# Antibody variants against an EthD family reductase

The target was an EthD family reductase from Actinomycetes: MSKHVLLVFTDPQPGREEEFNAWYDEVHLPDVLGVPGYTAAQRFVARTGLHDEVPEHRYVAVYEIDEEDLPTALSNLREGLARAELSGAMAPALVTYGYTAVADRMTAAEARSVRERNR

The starting antibody Fv had these heavy (H:) and light (L:) chains, each numbered sequentially: VH: EVQLVQSGAEVKKPGASVKVSCKASGYLFLYFSIHWVRQAPGQGLEWIGGIFIGYDKTYYRRKFQGRVTMTADTSTSTVYMELSSLRSEDTAVYYCARNSFWLFGDDGLLGYWGQGTLVTVSS VL: DVQVTQSPSSLSASVGDRVTITCRSSQSLLGENGFTYLSWYLHKPGKAPQLLIYDASKLESGVPDRFSGSGSGTDFTLTISSLQPEDFATYYCLQSLQRRLTFGQGTKVEIK

Backbone model:
């Protein structure tokens, strides 16, 4: 059960997307998941949205966090990544957002059980 | 290791300008911000402004607006602070400082500092 | 702009003393993300300032644990549990809630 998520929006440097993805998937994600409180992660590539709109960033990493509060998780990250390898294949001006869960994660099976109990 | 090396001391007359450099090494220059902080004799620390290099943004303390310009040269990993229309009250040690962590943008935590540059303004 | 005010402006103390310095902000420094945008710095003449405490209470790496920070919202305290000879310096709080940062006026800790 995750209490928070961290959303990190990034872009590769032009012409270095393959190098960027290799570093992110093989080095960076494992490094972050070694930090206290970071329990799972998944990366996503942008697709055009409604009306063929292009997202501002090409990639997002979603990190699941199990920690009492978000400031502690972010402090742990700052300390845990202080010596971590950072790639020059990532463009600057990344964007990071934190969100705190408002309820427990619900699965499709759990939702079906709820609907059936409601008649 | 992170290093910020500043240019040497300057002596200026009132009305002149001064340009202090801060050369960064040991980290990916574009991922961090550089802030400038000064201390005049007998006074406390005073934040002057900051430059978010990869975001191409600057922010200045209001009292310096119009007199200060901060720029970066990415080819040399160097930030410059230029202060114009100097007055005797601008006599101070000027420090550059880098924010602590890249992931959150400019977190406002000044974790790494240059050695300081004395600027003396006298007639 | 957010203002921060320190108290006292100066104090005299002996090695081994417990020292307490306060910082008060003109508005809450608690962000919606739960961070408290208050940090503490040490500054000695002829040396660069040094970050001691961030997020009001978190100790910067390499800083001795005799330093501690507390408080939330608008009222903050830096404590030195047992003052050492190297701790005679001026201490500053800094608000970073706004992009235009503001230092407190400083508290000079002098040898008695």
């Amino acid at each position: 059960m995750s209490k928070h998520v961290l959303l990190v929006f990034t872009d590769p440097q032009p012409g270095r997307e393959e190098e960027f993805n290799a570093w992110y998937d093989e080095v960076h994600l494992p490094d972050v998941l070694g930090v206290p409180g970071y329990t799972a992660a998944q990366r996503f590539v942008a697709r055009t949205g409604l009306h063929d709109e292009v997202p501002e960033h090409r990639y997002v990493a979603v990190y699941e966090i199990d920690e009492e509060d978000l400031p502690t998780a972010l402090s742990n990250l700052r300390e845990g990544l202080a010596r971590a390898e950072l790639s020059g294949a990532m463009a600057p001006a990344l964007v990071t957002y934190g969100y705190t869960a408002v309820a427990d994660r619900m699965t499709a099976a759990e939702a079906r059980s709820v609907r059936e109990r409601n008649r | 290791e992170v290093q910020l090396v500043q240019s040497g001391a300057e002596v200026k007359k009132p009305g002149a300008s001064v340009k202090v450099s801060c050369k960064a090494s040991g980290y990916l220059f574009l991922y961090f911000s550089i802030h400038w902080v000064r201390q005049a004799p007998g006074q406390g620390l005073e934040w002057i402004g900051g430059i978010f290099i990869g975001y191409d943004k600057t922010y200045y303390r209001r009292k310096f607006q119009g007199r200060v310009t901060m720029t970066a040269d990415t080819s040399t990993s160097t930030v410059y602070m230029e202060l114009s229309s100097l007055r005797s009250e601008d006599t101070a040690v000027y420090y550059c400082a880098r924010n602590s962590f890249w992931l959150f943008g400019d977190d406002g935590l000044l974790g790494y500092w240059g050695q300081g540059t004395l600027v003396t303004v006298s007639s | 702009d957010v203002q921060v005010t320190q108290s006292p402006s100066s104090l005299s103390a002996s090695v081994g003393d417990r020292v307490t310095i306060t910082c008060r902000s003109s508005q809450s420094l608690l962000g919606e993300n739960g961070f408290t945008y208050l940090s503490w710095y040490l500054h000695k003449p002829g040396k660069a300032p040094q970050l001691l405490i961030y997020d009001a209470s978190k100790l910067e790496s390499g800083v001795p644990d005799r330093f501690s920070g507390s408080g939330s919202g608008t009222d903050f305290t830096l404590t030195i549990s047992s003052l050492q000879p190297e701790d005679f310096a001026t201490y500053y709080c800094l608000q970073s809630l706004q992009r235009r940062l503001t230092f407190g006026q400083g508290t000079k800790v002098e040898i008695k």

All structures and binding outcomes described here were predicted by computation, and none was measured.

## The light chain beside target S75

The first design carried L:Y54H, at a framework position where the tyrosine made a hydrogen bond to S75 in a target helix (target residues are written without a prefix). Predicted affinity was about the same as for the starting Fv, which remained the parent, the best design so far and the base for the next edit. Histidine also bonded to S75, so the smaller ring apparently did the same job.

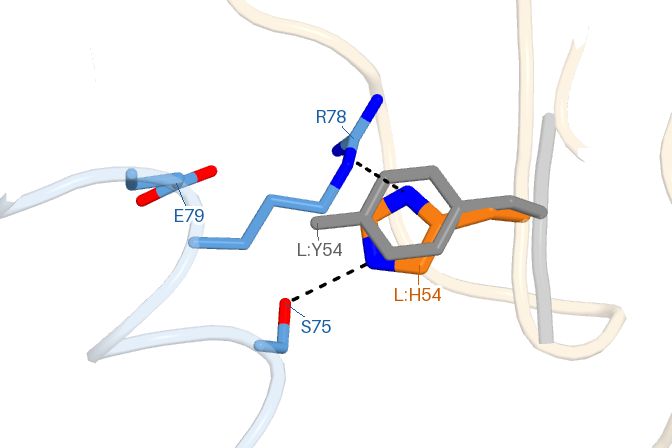
L:Y54H is shown near target S75, R78 and E79, with the old side chain in gray, the new one in orange and target residues in blue. Each close-up shows one of several predicted models, with close polar atoms joined by dashes; the text counts only contacts that most of the models share.

## CDR-H3 against target H28 and the nearby loop

H:W102I replaced a CDR-H3 tryptophan that lay against helix residue H28 and loop residues L86, M90 and L94. Predicted affinity was lower, and the tryptophan stayed. The isoleucine could not be placed reliably, so its contacts were unknown. A short, branched side chain probably could not span the surface that the broad indole covered.

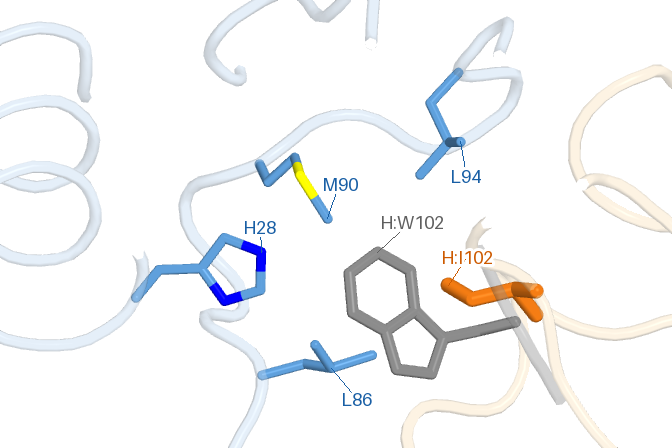
H:W102I is shown with target H28, L86, M90 and L94.

## The light-chain framework and the target helix

L:Y54N put asparagine in place of the tyrosine that bonded to S75. The design came out level with the parent in predicted affinity and was set aside. Asparagine lost the hydrogen bond and only grazed R78. Taken with the histidine result, this suggested that neither the ring nor the bond to S75 contributed much.

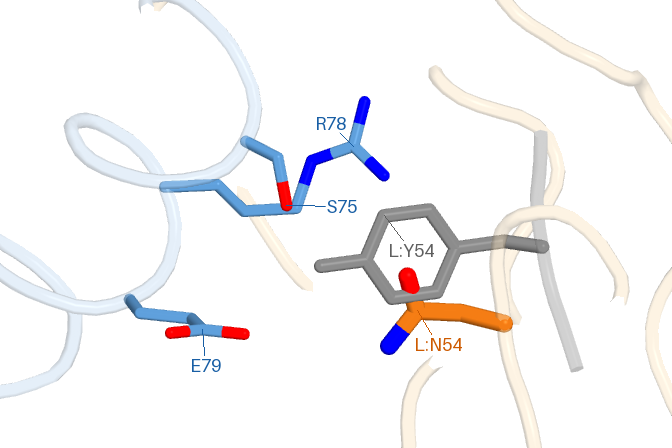
L:Y54N is shown beside target S75, R78 and E79.

## CDR-H3 on the target helix

H:F101W enlarged a phenylalanine that rested on L77, R78 and L81, along one face of the helix. The design had lower predicted affinity than the parent and was dropped. No dependable pose emerged for the tryptophan. The larger ring may have fitted poorly against the helix, but there were no contacts to confirm that.

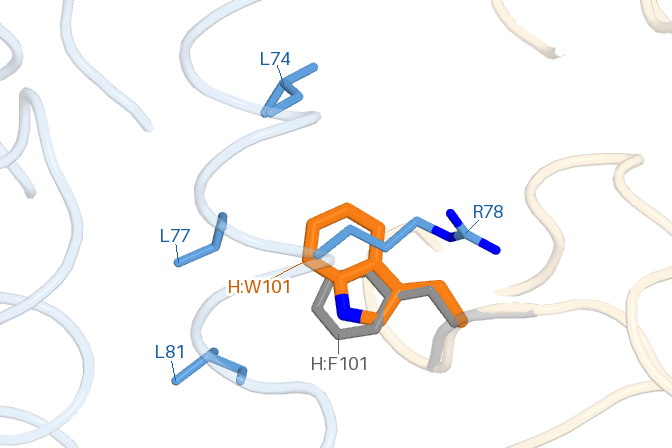
H:F101W is shown against target L74, L77, R78 and L81.

## CDR-H1 and CDR-H2 along the target loop

H:Y31F removed the hydroxyl from a CDR-H1 tyrosine that touched L86, M90 and P92 and made hydrogen bonds to the backbone of S87 and M90. Predicted affinity was higher, and this design became the parent. Phenylalanine gave up the hydrogen bonds, kept the packing and also reached A91 and L94. A partly buried hydroxyl must repay the cost of leaving water, and on this largely nonpolar loop, wider ring contact was probably worth more than the bonds.

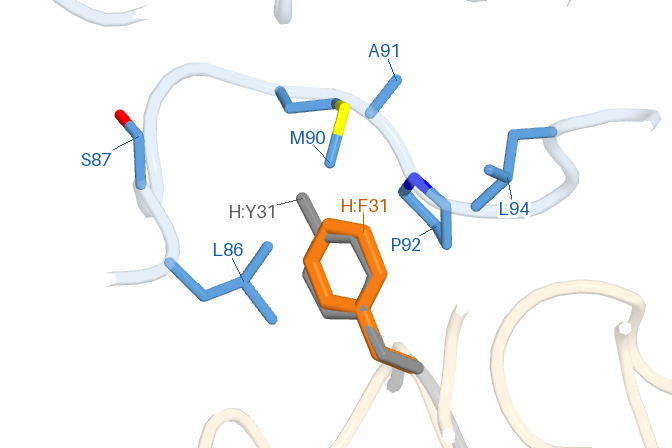
H:Y31F is shown among target L86, S87, M90, A91, P92 and L94.

In CDR-H2, H:Y55R replaced a tyrosine that leaned on A93 and bonded to the backbone of L94. The result was higher predicted affinity, so the edit joined H:Y31F in the parent. Arginine retained the bond to L94 but lost the A93 contact. Its flexible chain and charged donor group may have made a better hydrogen bond, although the contacts alone did not explain the gain.

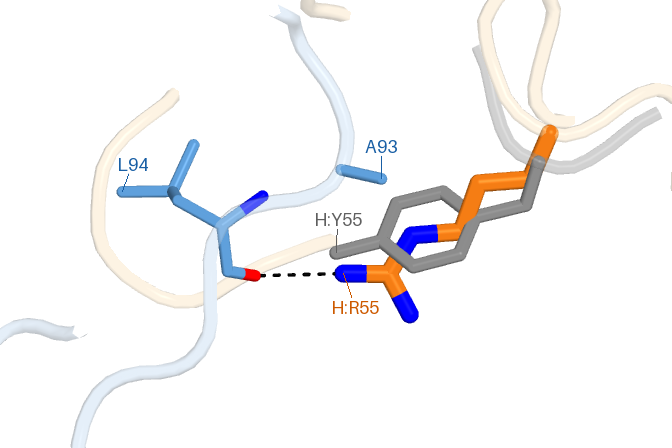
H:Y55R is shown with target A93 and L94.

H:R55M then exchanged that arginine, with its bond to the L94 backbone, for methionine. Predicted affinity fell, and arginine was retained. Methionine settled against A93 but had no side-chain donor to offer the backbone, which likely accounted for the loss.

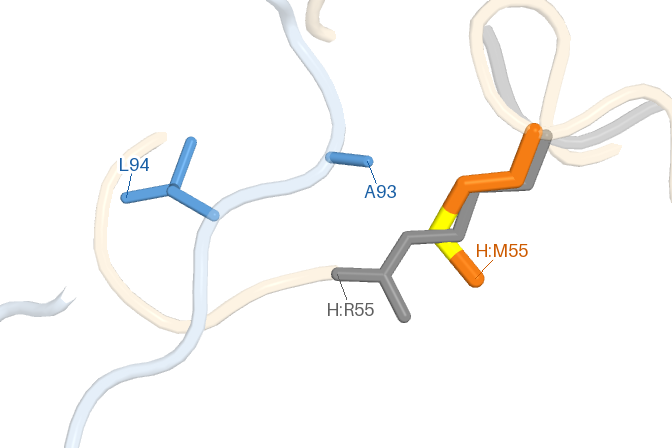
H:R55M is shown next to target A93 and L94.

## CDR-L2 at target S75

L:K58M altered a CDR-L2 lysine that lay against S75. There was no appreciable change in predicted affinity, and the parent stood. Methionine only brushed S75, suggesting that neither the lysine's charge nor its packing mattered much.

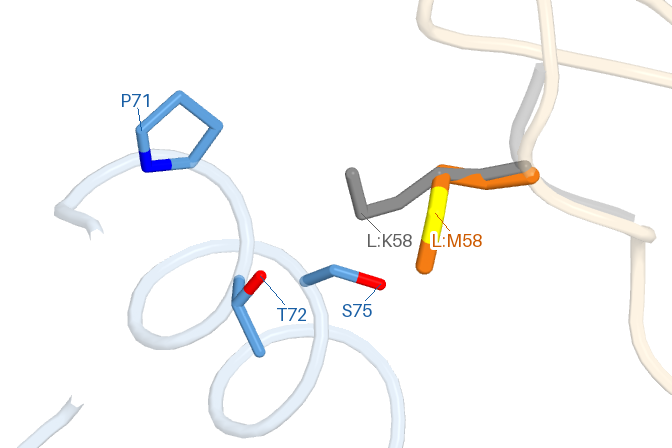
L:K58M is shown near target P71, T72 and S75.

## CDR-H2 at target A93 and L94

H:R55F put an aromatic ring where arginine bonded to the L94 backbone. Predicted affinity was lower than the parent's, and the edit was not kept. Like methionine, phenylalanine touched A93 and made no hydrogen bond. Nonpolar side chains of quite different shape had both fallen short of arginine, which pointed to the backbone bond as more valuable than covering A93.

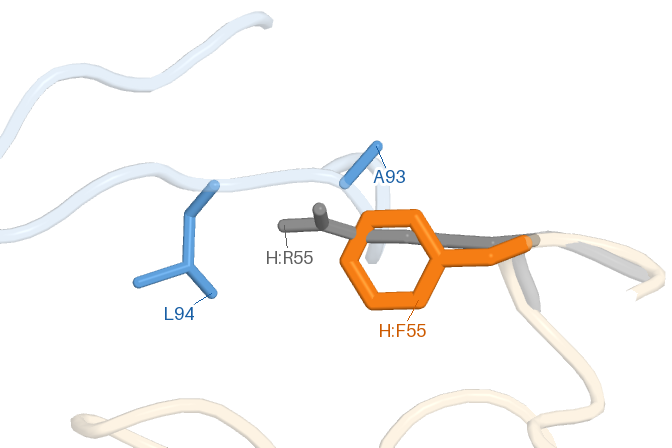
H:R55F is shown alongside target A93 and L94.

## Heavy and light chains along the target helix

H:F101M swapped the ring lying across L77, R78 and L81 for a flexible chain. This lowered predicted affinity, so phenylalanine stayed. Methionine held on to R78 but lost both leucines. Since tryptophan had also fared worse, the site seemed to prefer the size and flat shape of a phenyl ring over hydrophobic bulk in general.

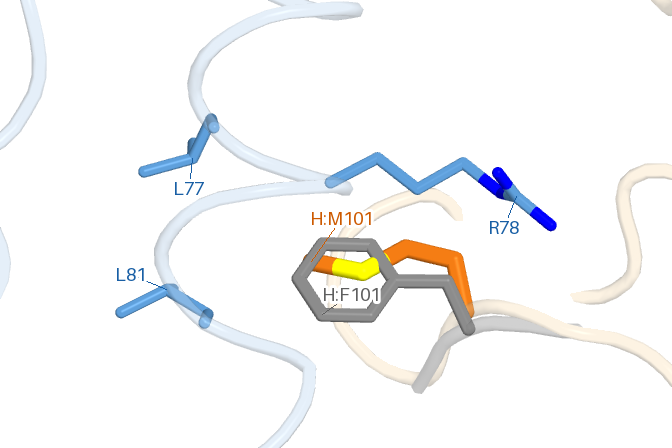
H:F101M is shown against target L77, R78 and L81.

L:K58I placed a branched hydrophobic residue where lysine contacted S75. Predicted affinity was essentially unchanged, and the lysine was kept. Isoleucine, like methionine before it, made only glancing contact with S75. The position behaved like a tolerant edge of the interface, where a nonpolar side chain found little to bury.

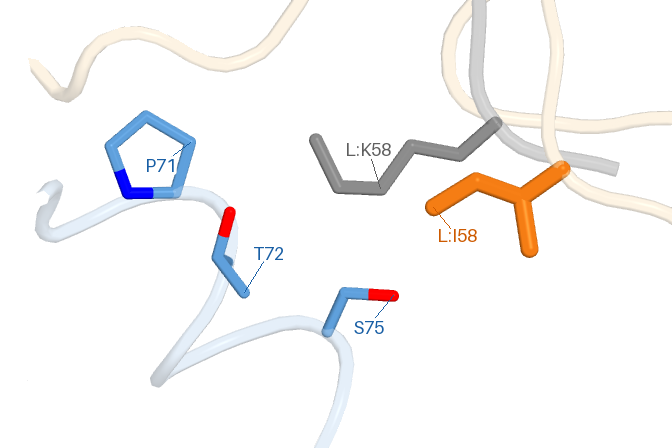
L:K58I is shown with target P71, T72 and S75.

In CDR-L1, L:F35W enlarged a phenylalanine that only skimmed P71 in the parent. Predicted affinity rose, and the edit was carried forward with H:Y31F and H:Y55R. Tryptophan made fuller contact with P71. Proline rings often sit well on aromatic faces, and the indole probably bridged a gap that the smaller ring had left.

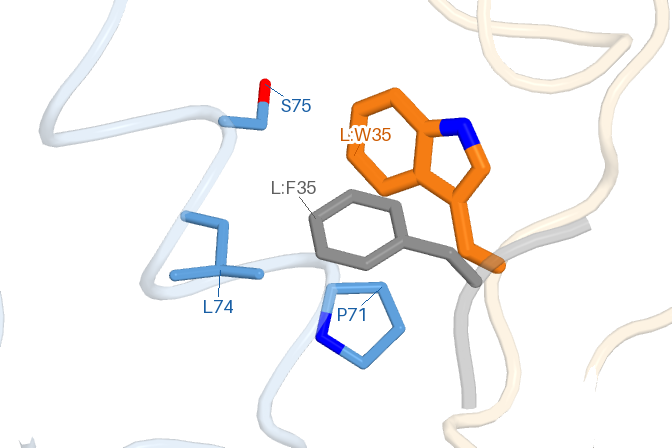
L:F35W is shown near target P71, L74 and S75.

## CDR-H1 at target M90 and P92

H:F31K introduced a charge where phenylalanine nestled among L86, M90, A91, P92 and L94. Predicted affinity was far lower, and the parent was unchanged. Lysine touched M90 and P92 and bonded to the M90 backbone, but lost L86, A91 and L94. Elsewhere, L:W35 gained contact with L74. The likely costs were lost packing and a charge held in nonpolar surroundings. As with tyrosine, a backbone hydrogen bond here did not appear to compensate for narrower hydrophobic contact.

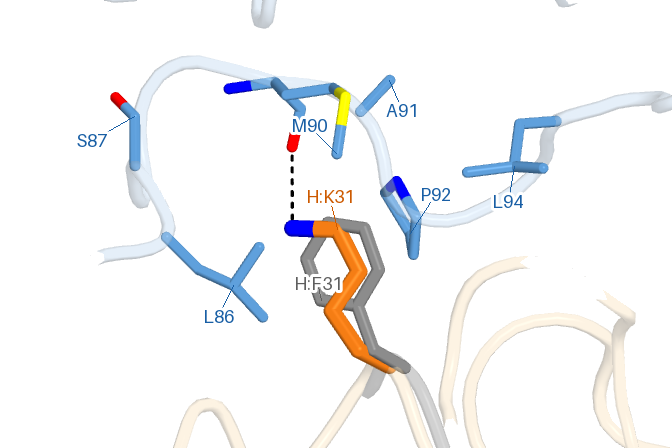
H:F31K is shown among target L86, S87, M90, A91, P92 and L94.

## CDR-H3 at the target strands

H:L103Y replaced a leucine that touched strand residue V8 and helix residue L77, while its backbone bonded to T96. Predicted affinity stayed about the same, so leucine remained. Tyrosine preserved those contacts, added packing against H28 and L81, and made hydrogen bonds to H28 and Y63. H:D107 also formed a salt bridge with R78. The richer contacts did not explain the flat outcome, though the cost of burying a hydroxyl and fitting a larger ring may have offset them.

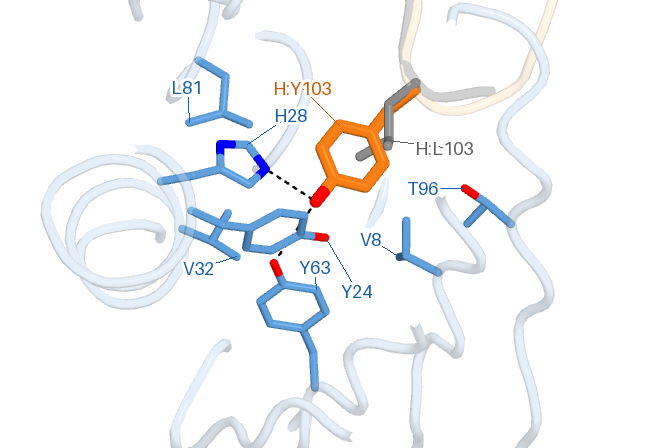
H:L103Y is shown with target V8, Y24, H28, V32, Y63, L81 and T96.

## CDR-L2 at target R78

L:E60A cut back a glutamate that formed a salt bridge with R78. The design's predicted affinity was much lower, and the glutamate was kept. Alanine had no lasting contact with the target, and the hydrogen bond from H:S100 to R78 disappeared too. New contacts arose, with H:D107 pairing with R78, L:W35 touching L74 and L:Y54 bonding to E79, but they did not make up the loss. The glutamate probably both balanced the charge of R78 and held it in position for the heavy chain.

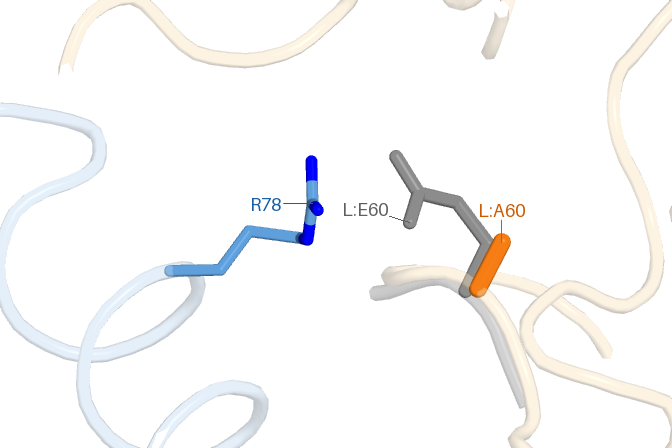
L:E60A is shown with target R78.

## The interface as a whole

The best design was H:Y31F + H:Y55R + L:F35W. Its predicted affinity was far higher than that of the starting Fv, and its interface was modelled with moderate confidence.

Its sequence was: VH: EVQLVQSGAEVKKPGASVKVSCKASGYLFLFFSIHWVRQAPGQGLEWIGGIFIGRDKTYYRRKFQGRVTMTADTSTSTVYMELSSLRSEDTAVYYCARNSFWLFGDDGLLGYWGQGTLVTVSS VL: DVQVTQSPSSLSASVGDRVTITCRSSQSLLGENGWTYLSWYLHKPGKAPQLLIYDASKLESGVPDRFSGSGSGTDFTLTISSLQPEDFATYYCLQSLQRRLTFGQGTKVEIK

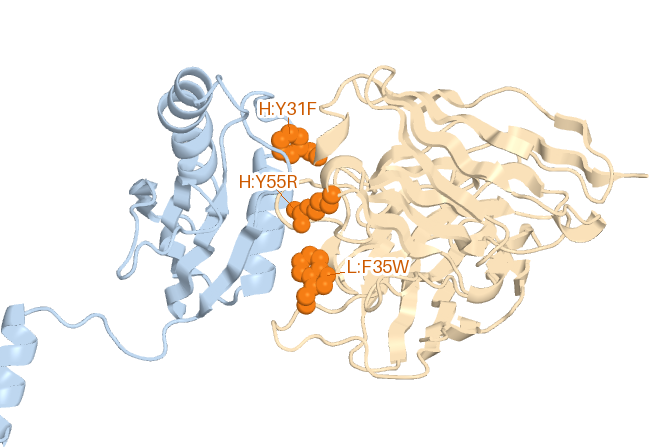
The final complex is shown with the target in pale blue, the binder in pale orange and the side chains changed by H:Y31F + H:Y55R + L:F35W as orange spheres.

The predictions favored aromatic side chains matched in size to each nonpolar patch. On the target loop from L86 to L94, that meant phenylalanine at H:31 and tryptophan at H:102. On the helix, it meant phenylalanine at H:101 across L77 and L81, and tryptophan at L:35 against P71. H:L28, H:L30 and H:F104 added hydrophobic contacts in the model, but were never varied.

The favored polar groups were arginine at H:55, donating a hydrogen bond to the L94 backbone, and glutamate at L:60, pairing with R78 alongside H:S100. L:54 and L:58 tolerated the replacements tried, and H:103 accepted leucine or tyrosine, so extra contacts alone were no guarantee of higher predicted affinity.

The predictions argued most strongly against placing a lysine in the nonpolar patch at H:31 or removing the acid at L:60. They also disfavored shrinking H:W102 to isoleucine, making H:F101 bulkier or more flexible, and putting a purely nonpolar side chain at H:55.